Antibody Fv variants against a CdiI immunity protein

The starting design is an antibody Fv that sits with its heavy-chain CDR loops against a CdiI immunity protein domain-containing protein from Gammaproteobacteria. All structures and binding effects described here are computed, and none has been measured.

Target sequence: MVKIKEPLHTVLVKYCDVECYDPQFIRESIISGRGFPYDAELVKNQLREVIDNQSMSPDEYEQLTKEDFDSQEDLFAWLEELLAEFP

Starting design: VH: QITLKESGPTLVKPTQTLTLTCTVSGFSVATSNVHWIRQPPGKALEWLGVITHRGKKHYNAAFMSRLTITKDNSKNQVVLTMNNMDPVDTATYYCARISSQVGEFAYWGQGTLVTVSS VL: DIQMTQSPSSLSASVGDRVTITCKASQDIDDKLAWYQQKPGKAPKLLIYDADSLHTGVPDRFSGSGYGTDFTFTISSLQPEDIATYFCQQSESSSYTFGQGTKLEIK

The two are predicted to dock like this:
């Protein structure tokens, strides 16, 4: 089981749950400085590191978010989309 | 304003296939999940399944052999198909959405009663 | 699947009474329990989420409590417009399950 660093781990659990994901809310919260109590640049860097190292499996992601993916390729395409939501 | 509305036939015969359409407005099915839930007369609600914003489908195990949920993002519609209908499937069928802010079903269609009889 | 059992199945009370309905889960669901109101011919209306949190626009005479397997829903002072069926639902599992409901009538 690959250890996911904080705050990325908490951000995935809280903001990327399959029923709670709201990219407009994430973006607005980061821009305004309200409602996102994490270092957004650190989260972006940690997510980029996961993508570059391919250090998360679909099962591990699903454990955190309940979002399932059929392959590593599909998961990492999604993670690139997620990274793009961070301003 | 978020709305969901179910449409389709209200009477089907045993063994026929039911097709219901949920038309939504105030949000996009490309970015939000839509659930189907039914309620037999005088009985508990039963969750049937969901299609996610990504198009992944999850079904209640009790119905998964007969149930298909699909969507059309351009029409903002979600379609429920249930094969081999039986009188016990008589129910009011709802489409519903979980509010991302509370994590529960805050938005429901008005429901459509489907009667299965010969 | 997680089974949700409500008690009582029906209840008759007078305006101003305190009404209590219970819901028991077949396994631990933490606080992932919702309460709904449903009037005849209408879709359910969400009242309470996370066992004890009041949904926006819901009067404060409605409340909930509980954690784990045993949950309670309360109307502190029953009003004529509260005639309805009330039911619980667990959201700990994505295979959502609902209680059978409690039909509330007013004398």
């Amino acid at each position: 089981m690959v250890k996911i660093k904080e705050p990325l781990h908490t951000v995935l659990v809280k903001y990327c749950d399959v029923e709670c994901y709201d990219p407009q809310f994430i973006r607005e919260s980061i821009i305004s400085g309200r409602g996102f109590p994490y270092d957004a640049e650190l989260v972006k860097n940690q997510l980029r590191e996961v993508i570059d190292n391919q250090s998360m499996s679909p099962d591990e992601y699903e454990q955190l978010t309940k979002e399932d993916f059929d392959s590593q390729e599909d998961l990492f395409a999604w993670l690139e989309e997620l990274l793009a939501e961070f301003p | 304003q978020i709305t969901l509305k179910e449409s389709g036939p209200t009477l089907v015969k045993p063994t026929q296939t039911l097709t219901l359409t949920c038309t939504v407005s105030g949000f996009s099915v490309a970015t939000s999940n839509v659930h189907w839930i039914r309620q037999p007369p005088g009985k508990a609600l039963e969750w049937l399944g969901v299609i996610t914003h990504r198009g992944k489908k999850h079904y209640n195990a009790a119905f998964m052999s007969r149930l298909t949920i699909t969507k059309d993002n351009s029409k903002n519609q979600v379609v429920l198909t249930m094969n081999n209908m039986d009188p016990v499937d008589t129910a009011t069928y709802y489409c519903a959405r979980i509010s991302s802010q509370v994590g529960e079903f805050a938005y429901w269609g008005q429901g459509t009663l489907v009667t299965v009889s010969s | 699947d997680i089974q949700m059992t409500q008690s009582p199945s029906s209840l008759s009370a007078s305006v101003g009474d305190r009404v209590t309905i219970t819901c028991k889960a077949s396994q631990d669901i933490d606080d992932k329990l919702a309460w709904y109101q449903q009037k005849p011919g209408k879709a359910p209306k969400l009242l309470i989420y996370d066992a004890d949190s009041l949904h926006t626009g819901v009067p404060d005479r409605f409340s909930g409590s509980g954690y784990g397997t045993d949950f309670t829903f309360t109307i502190s002072s029953l009003q004529p417009e509260d005639i309805a069926t009330y039911f619980c639902q667990q959201s700990e599992s994505s295979s959502y399950t609902f209680g059978q409901g409690t039909k509330l009538e007013i004398k």

Numbering runs sequentially along each chain and follows no antibody scheme. At one target loop, heavy Asn33 hydrogen bonds to target Glu19 and the backbone of target Val18, and heavy His35 also bonds to Glu19. Heavy Thr52, Ile98 and Ser100 rest against target Val18, Glu19 and Cys20, respectively. At a second, acidic loop, heavy Arg54 forms a salt bridge with target Glu67, while heavy Lys56 pairs with target Asp68 and Asp70. Heavy His53 lies against target Trp78, in a nearby helix.

Heavy Arg54→Lys is predicted to impair binding relative to the starting design. Besides its salt bridge, the arginine lies against target Phe69 and hydrogen bonds to the backbone of target Asp68. The lysine design cannot be placed reliably on the target, so its contacts are unknown. Since lysine keeps the charge, the broad, flat guanidinium group of arginine may be what matters.

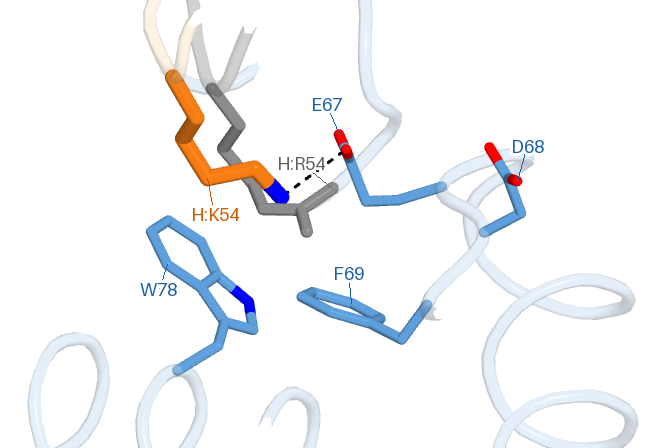
Heavy Arg54→Lys near target Glu67, Asp68, Phe69 and Trp78, with the old side chain in gray, the new one in orange and target residues in blue. Here and below, any dashes link polar atoms that lie close in one sampled model; only those that persist from model to model count as bonds in the text.

Heavy Thr52→Asp/Arg54→His/Ser100→Asp is predicted to be very damaging. No dependable binding geometry emerges. Removing the arginine and bringing two carboxylates toward an acidic surface plausibly causes repulsion, though no single mutation can be blamed. The starting design remains the current lead.

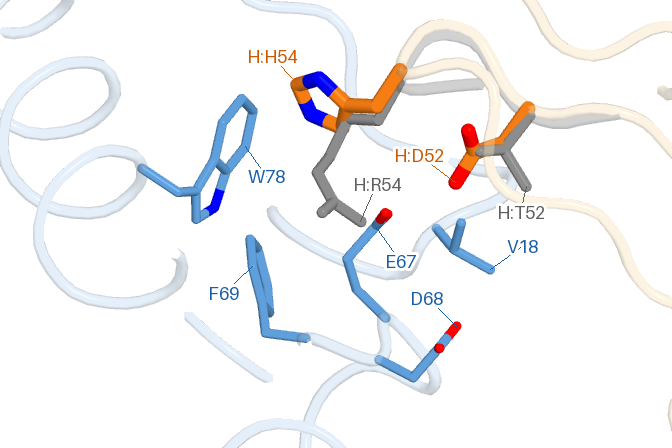
Heavy Arg54→His and Thr52→Asp laid onto the starting pose, beside target Val18, Glu67, Asp68 and Phe69.

With heavy Thr52→Tyr/Gln101→Glu, the design is expected to be a much stronger binder, and it becomes the current lead. Where threonine touches only target Val18, the longer tyrosine also lies against target Glu19 and hydrogen bonds to it. Heavy Glu101 meets target Phe25, whereas the glutamine has no steady partner.

The surrounding contacts shift too. Heavy Asn33 and His35 give up their earlier contacts with target Glu19, and Asn33 bonds to its backbone instead. Heavy Thr31 gains contact with target Pro23, and heavy His53 with target Tyr21. The broader footprint probably explains the gain, which belongs to the two mutations jointly.

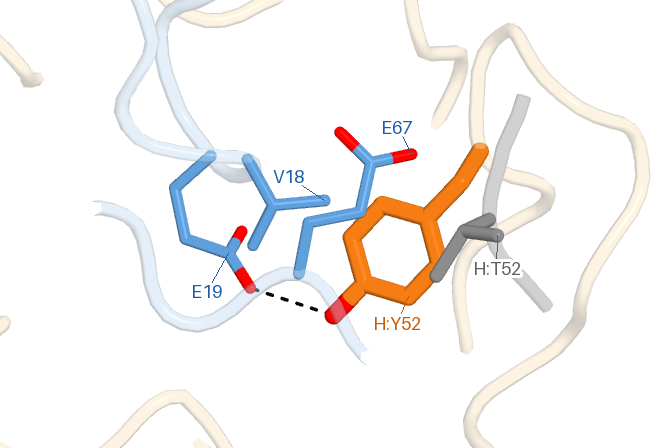
Heavy Thr52→Tyr with target Val18, Glu19 and Glu67.

Heavy His58→Arg/heavy Arg97→Lys/light Tyr96→Asn is predicted to be beneficial, and all three mutations are carried forward. Target Glu19 changes partners: it loses a hydrogen bond from light Tyr96 and gains a salt bridge from heavy Arg58, where histidine makes no lasting contact. Heavy position 97 pairs with target Asp22 as either arginine or lysine. Giving the glutamate a charged partner is a likely source of the benefit, although that mutation is not tested alone.

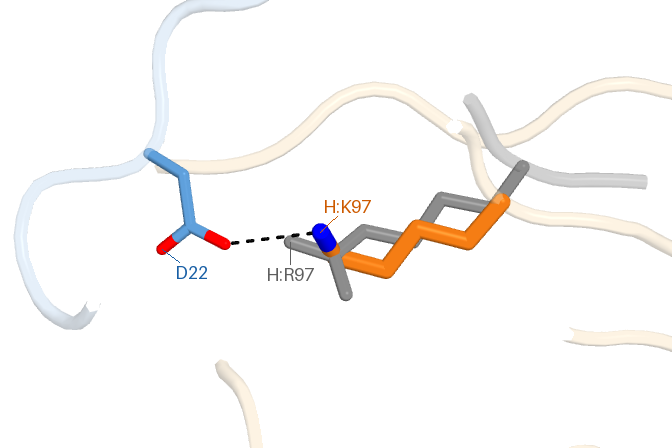
Heavy Arg97→Lys beside target Asp22.

Heavy Asn33→Met/Tyr52→His/Lys56→Tyr is predicted to be highly deleterious. How this design would sit is uncertain, but each replaced residue has a polar role in the current lead. Methionine cannot reproduce the asparagine's bonds to the backbone of target Val18 and Glu19, histidine has less reach toward Glu19 than tyrosine, and tyrosine lacks the lysine's charge for target Asp68. Any of these could contribute.

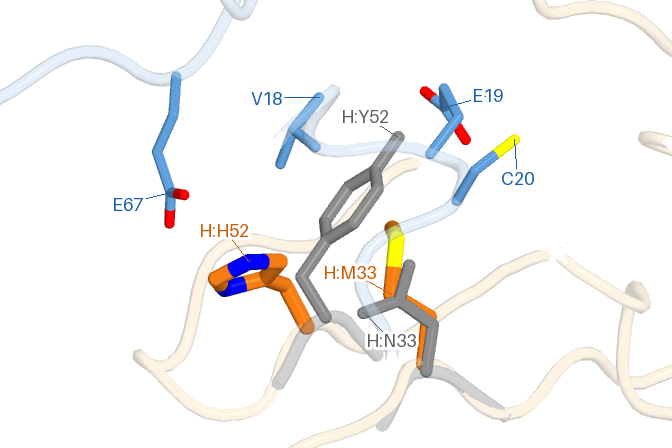
Heavy Asn33→Met and Tyr52→His laid onto the current lead's pose, near target Val18, Glu19, Cys20 and Glu67.

Heavy Ser100→Thr is predicted to impair binding severely. Threonine keeps both the serine's hydrogen bond to the backbone of target Cys20 and its contact with target Phe25, and adds packing against Cys20. These contacts do not account for the loss, although a branched side chain may be awkward in this space.

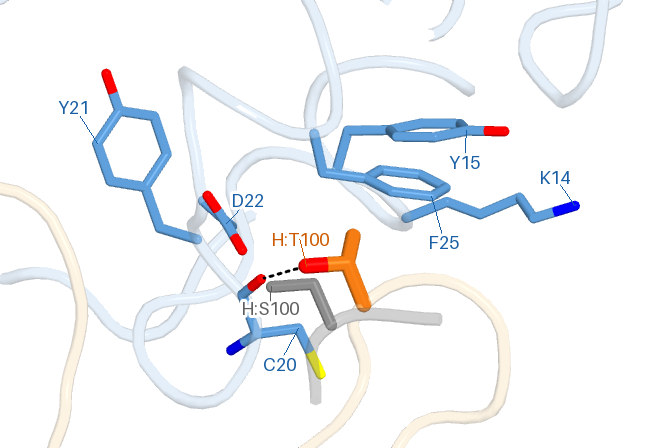
Heavy Ser100→Thr among target Tyr15, Cys20, Tyr21, Asp22 and Phe25.

Heavy His53→Tyr/Lys97→Arg/Glu101→Gln is predicted to be neutral, so the current lead stays. Like the histidine, heavy Tyr53 lies against target Tyr21 and Trp78 and hydrogen bonds to target Glu67, and it also reaches target Val18. Heavy Arg97 still pairs with target Asp22, and heavy Gln101 still touches target Phe25. Nearby, heavy Ser100 trades target Cys20 and Phe25 for Asp22, and heavy Arg54 loses its packing against Glu67. Each replacement seems to preserve the main job of its position.

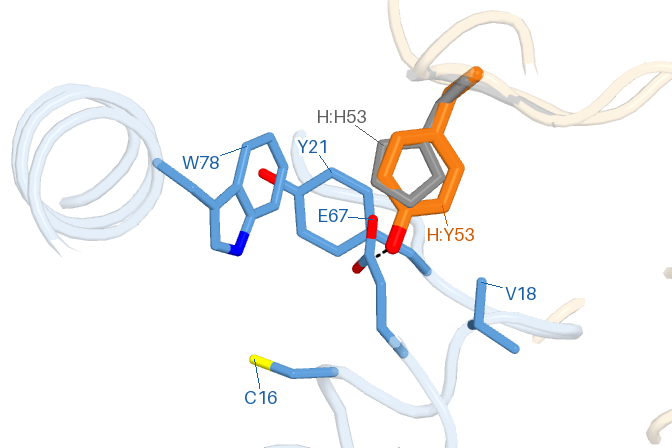
Heavy His53→Tyr with target Val18, Tyr21, Glu67 and Trp78.

The design carrying heavy Arg54→Tyr/Arg58→Lys is expected to be a far weaker binder. Heavy Tyr54 touches target Val18 and Glu67 and bonds to the backbone of target Asp68, but the arginine's salt bridge and its contacts with target Phe69 and Trp78 are gone. Heavy Lys58 does not hold target Glu19, which also loses its bonds to heavy Asn33 and Tyr52. New contacts from heavy His35, Lys56 and Ile98 apparently cannot make up for disturbing both target loops.

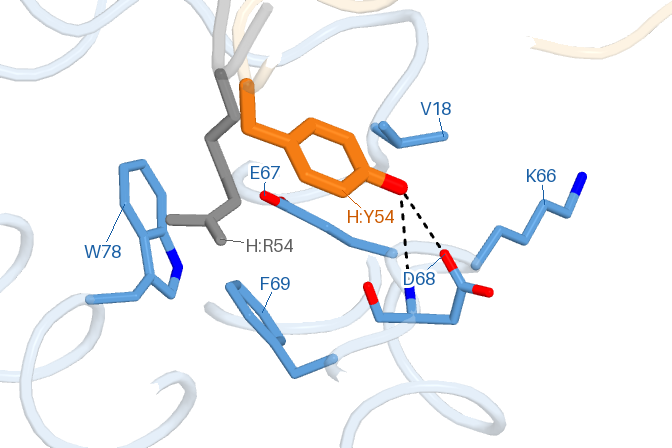
Heavy Arg54→Tyr near target Val18, Glu67, Asp68, Phe69 and Trp78.

Heavy His53→Leu is predicted to be very harmful. Leucine still sits against target Tyr21 and Trp78 but cannot hydrogen bond to target Glu67. Together with the tolerated tyrosine design, this suggests that hydrophobic contact is not enough here, and that the site prefers a flat ring bearing a polar group.

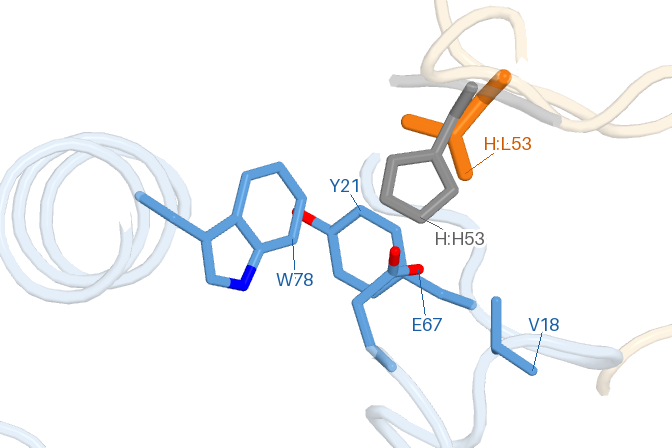
Heavy His53→Leu beside target Val18, Tyr21, Glu67 and Trp78.

For heavy Arg58→Thr/Ile98→Val/Ser100→Thr, the predicted effect is strongly deleterious. The salt bridge from heavy position 58 to target Glu19 disappears, as does that between heavy Lys56 and target Asp68. Valine, like isoleucine, only grazes target Glu19 and Cys20, while heavy Thr100 adds packing against target Tyr15 and Cys20. New hydrogen bonds form elsewhere, to target Gln24 and Asp68, but the lost charge pairs and Thr100, already unfavorable alone, probably outweigh them.

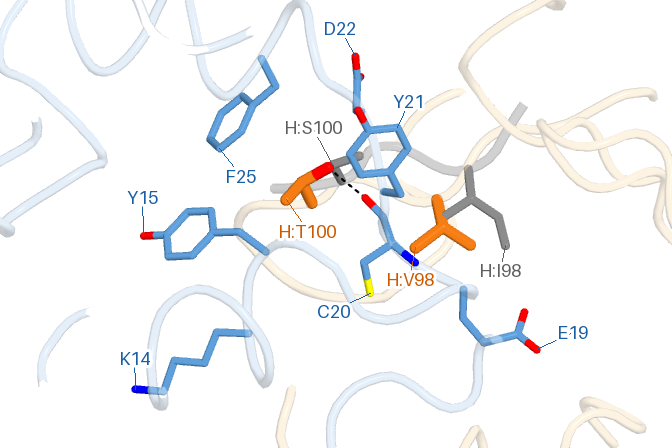
Heavy Ser100→Thr and Ile98→Val with target Tyr15, Glu19, Cys20 and Phe25.

Heavy Arg58→Tyr/Lys97→Phe/Glu101→Arg is predicted to be severely damaging. With no trustworthy pose, the explanation rests on what is removed: uncharged rings replace the salt-bridge partners of target Glu19 and Asp22. The effect of an arginine at the position facing target Phe25 cannot be separated from those losses.

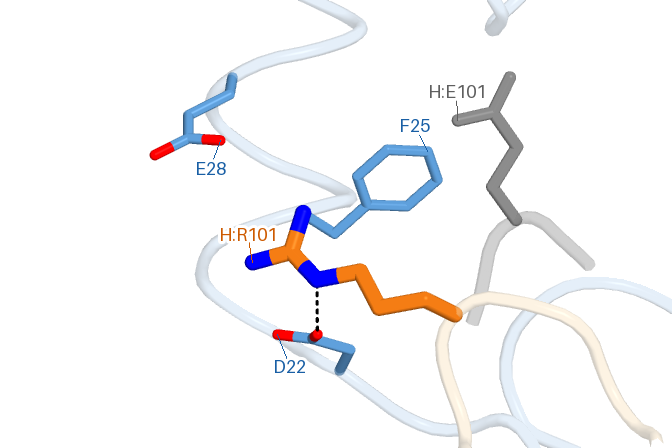
Heavy Glu101→Arg near target Asp22, Phe25 and Glu28.

Heavy His53→Phe/Arg54→Tyr/Arg58→His is expected to give a much weaker binder. Its placement is also unresolved. Phenylalanine offers a ring with no hydrogen-bonding group for target Glu67, and the arginines that pair with target Glu67 and Glu19 are both missing, so these carboxylates may be left poorly matched.

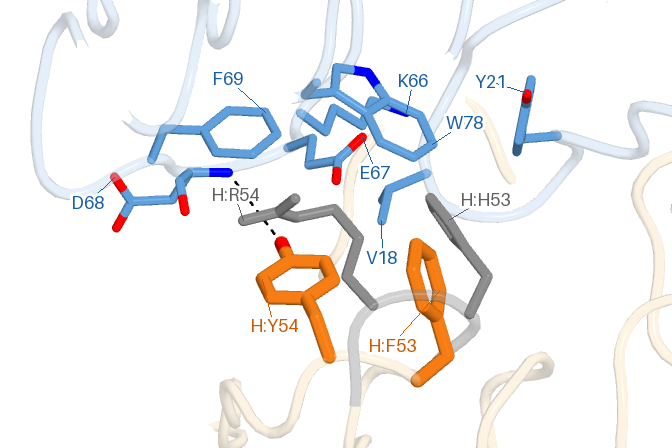
Heavy Arg54→Tyr and His53→Phe among target Tyr21, Glu67, Phe69 and Trp78.

Heavy Arg54→Ser is predicted to be harmful. The short serine only brushes target Glu67, where arginine forms a salt bridge and extends across target Phe69 and Trp78. As lysine is also unfavorable here, the position appears to use arginine's shape as well as its charge.

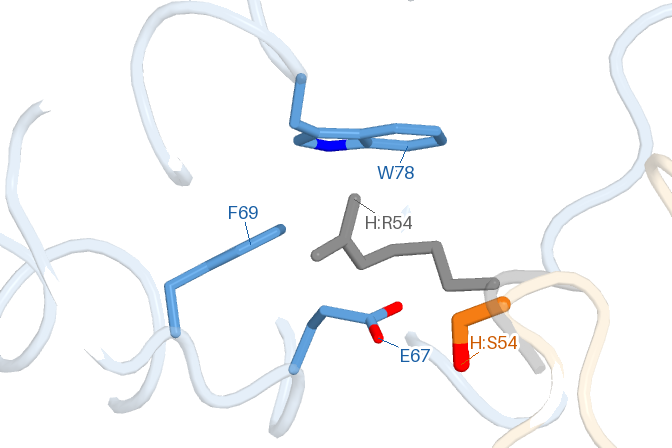
Heavy Arg54→Ser with target Glu67, Phe69 and Trp78.

Heavy Ile98→His is predicted to impair binding greatly. Both side chains make only marginal contact with the target loop around Glu19, and the neighboring heavy Ser100 even gains a hydrogen bond to target Asp22. The contacts leave the result unexplained, though isoleucine may help to shape CDR-H3.

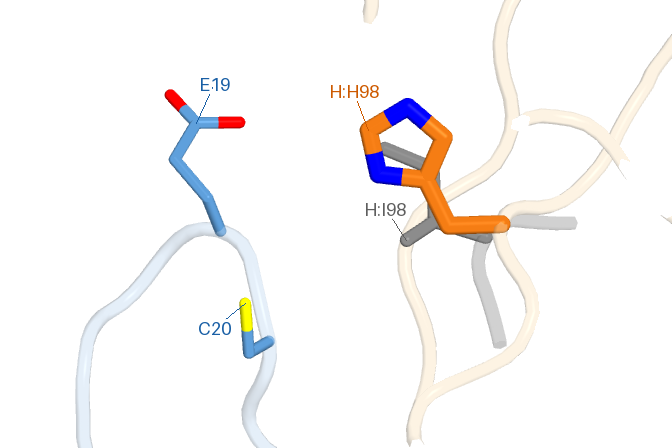
Heavy Ile98→His beside target Glu19 and Cys20.

Heavy His53→Tyr/Ile98→His/Glu101→Val is predicted to be highly damaging. Heavy Tyr53 retains the aromatic contacts and the bond to target Glu67, heavy His98 bonds to the backbone of target Glu19, and heavy Val101 touches target Tyr15 and Phe25. Heavy Ser100 switches its hydrogen bond from target Cys20 to Asp22. Little here looks unfavorable, so His98 is the main suspect, given its effect alone.

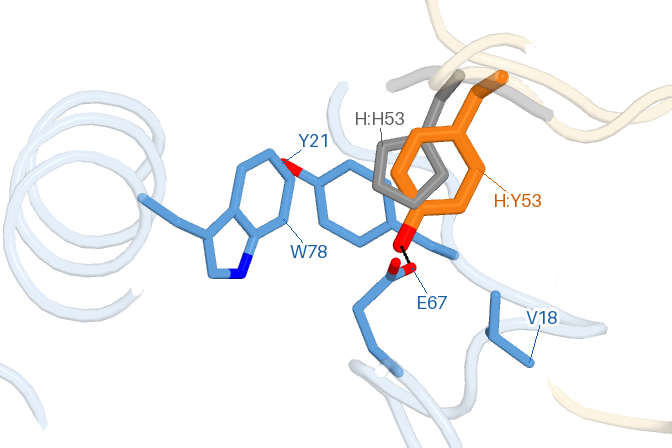
Heavy His53→Tyr near target Val18, Tyr21, Glu67 and Trp78.

Heavy Ser100→Ala is predicted to improve binding and is kept. Alanine gives up the hydrogen bond to the backbone of target Cys20, stays against target Phe25 and gains contact with target Asp22. Since threonine keeps that bond and fares far worse, a small side chain that fits closely seems to count for more than a hydroxyl.

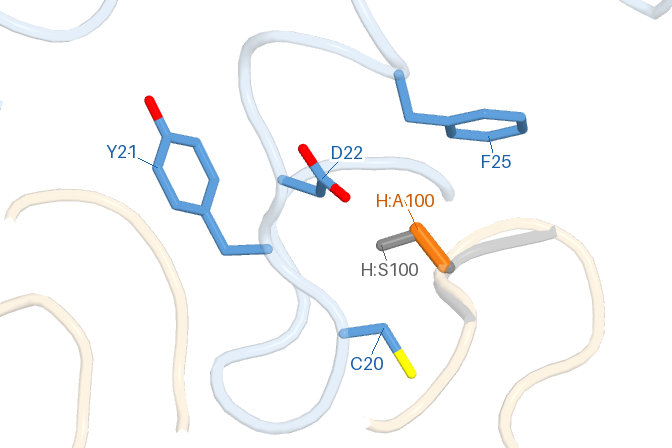
Heavy Ser100→Ala with target Cys20, Tyr21, Asp22 and Phe25.

This design is the best overall and is expected to be a much stronger binder than the starting design, with a confidently modelled interface. It carries heavy Thr52→Tyr/His58→Arg/Arg97→Lys/Ser100→Ala/Gln101→Glu and light Tyr96→Asn.

Final design: VH: QITLKESGPTLVKPTQTLTLTCTVSGFSVATSNVHWIRQPPGKALEWLGVIYHRGKKRYNAAFMSRLTITKDNSKNQVVLTMNNMDPVDTATYYCAKISAEVGEFAYWGQGTLVTVSS VL: DIQMTQSPSSLSASVGDRVTITCKASQDIDDKLAWYQQKPGKAPKLLIYDADSLHTGVPDRFSGSGYGTDFTFTISSLQPEDIATYFCQQSESSSNTFGQGTKLEIK

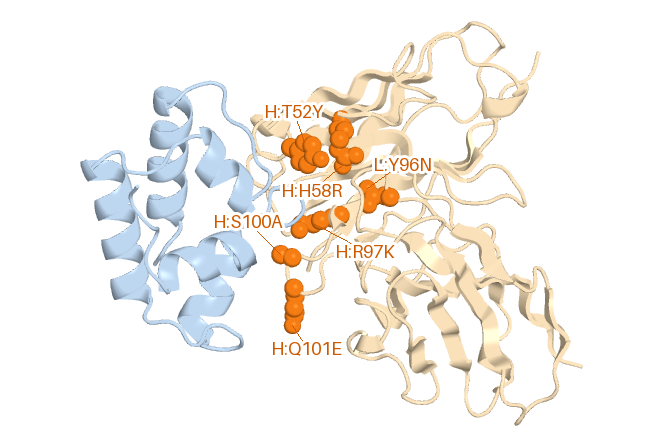
The whole final complex, with the target in pale blue, the binder in pale orange and side chains that differ from the start as orange spheres.

The predictions favor a binder that meets this target's carboxylates with basic heavy-chain residues: Arg54 for target Glu67, Lys56 for target Asp68, Arg58 for target Glu19, and lysine or arginine at 97 for target Asp22. They also favor polar aromatic rings, with heavy Tyr52 against target Val18 and Glu19, and histidine or tyrosine at heavy 53, touching target Tyr21 and Trp78 while bonding to Glu67. Heavy Asn33 holds the backbone of the target's Val18 loop. In CDR-H3, the preferred residues are isoleucine at 98, a small alanine at 100, and glutamate or glutamine at 101 beside target Phe25.

The evidence is most direct at heavy positions 53, 54, 98 and 100, where mutations are made singly, and the other preferences rest on contacts and combined mutations. In the heavy chain, the predictions argue against replacing Arg54 or Arg58, even with lysine, and against a purely hydrophobic residue at 53, histidine at 98, or a branched or acidic side chain at 100.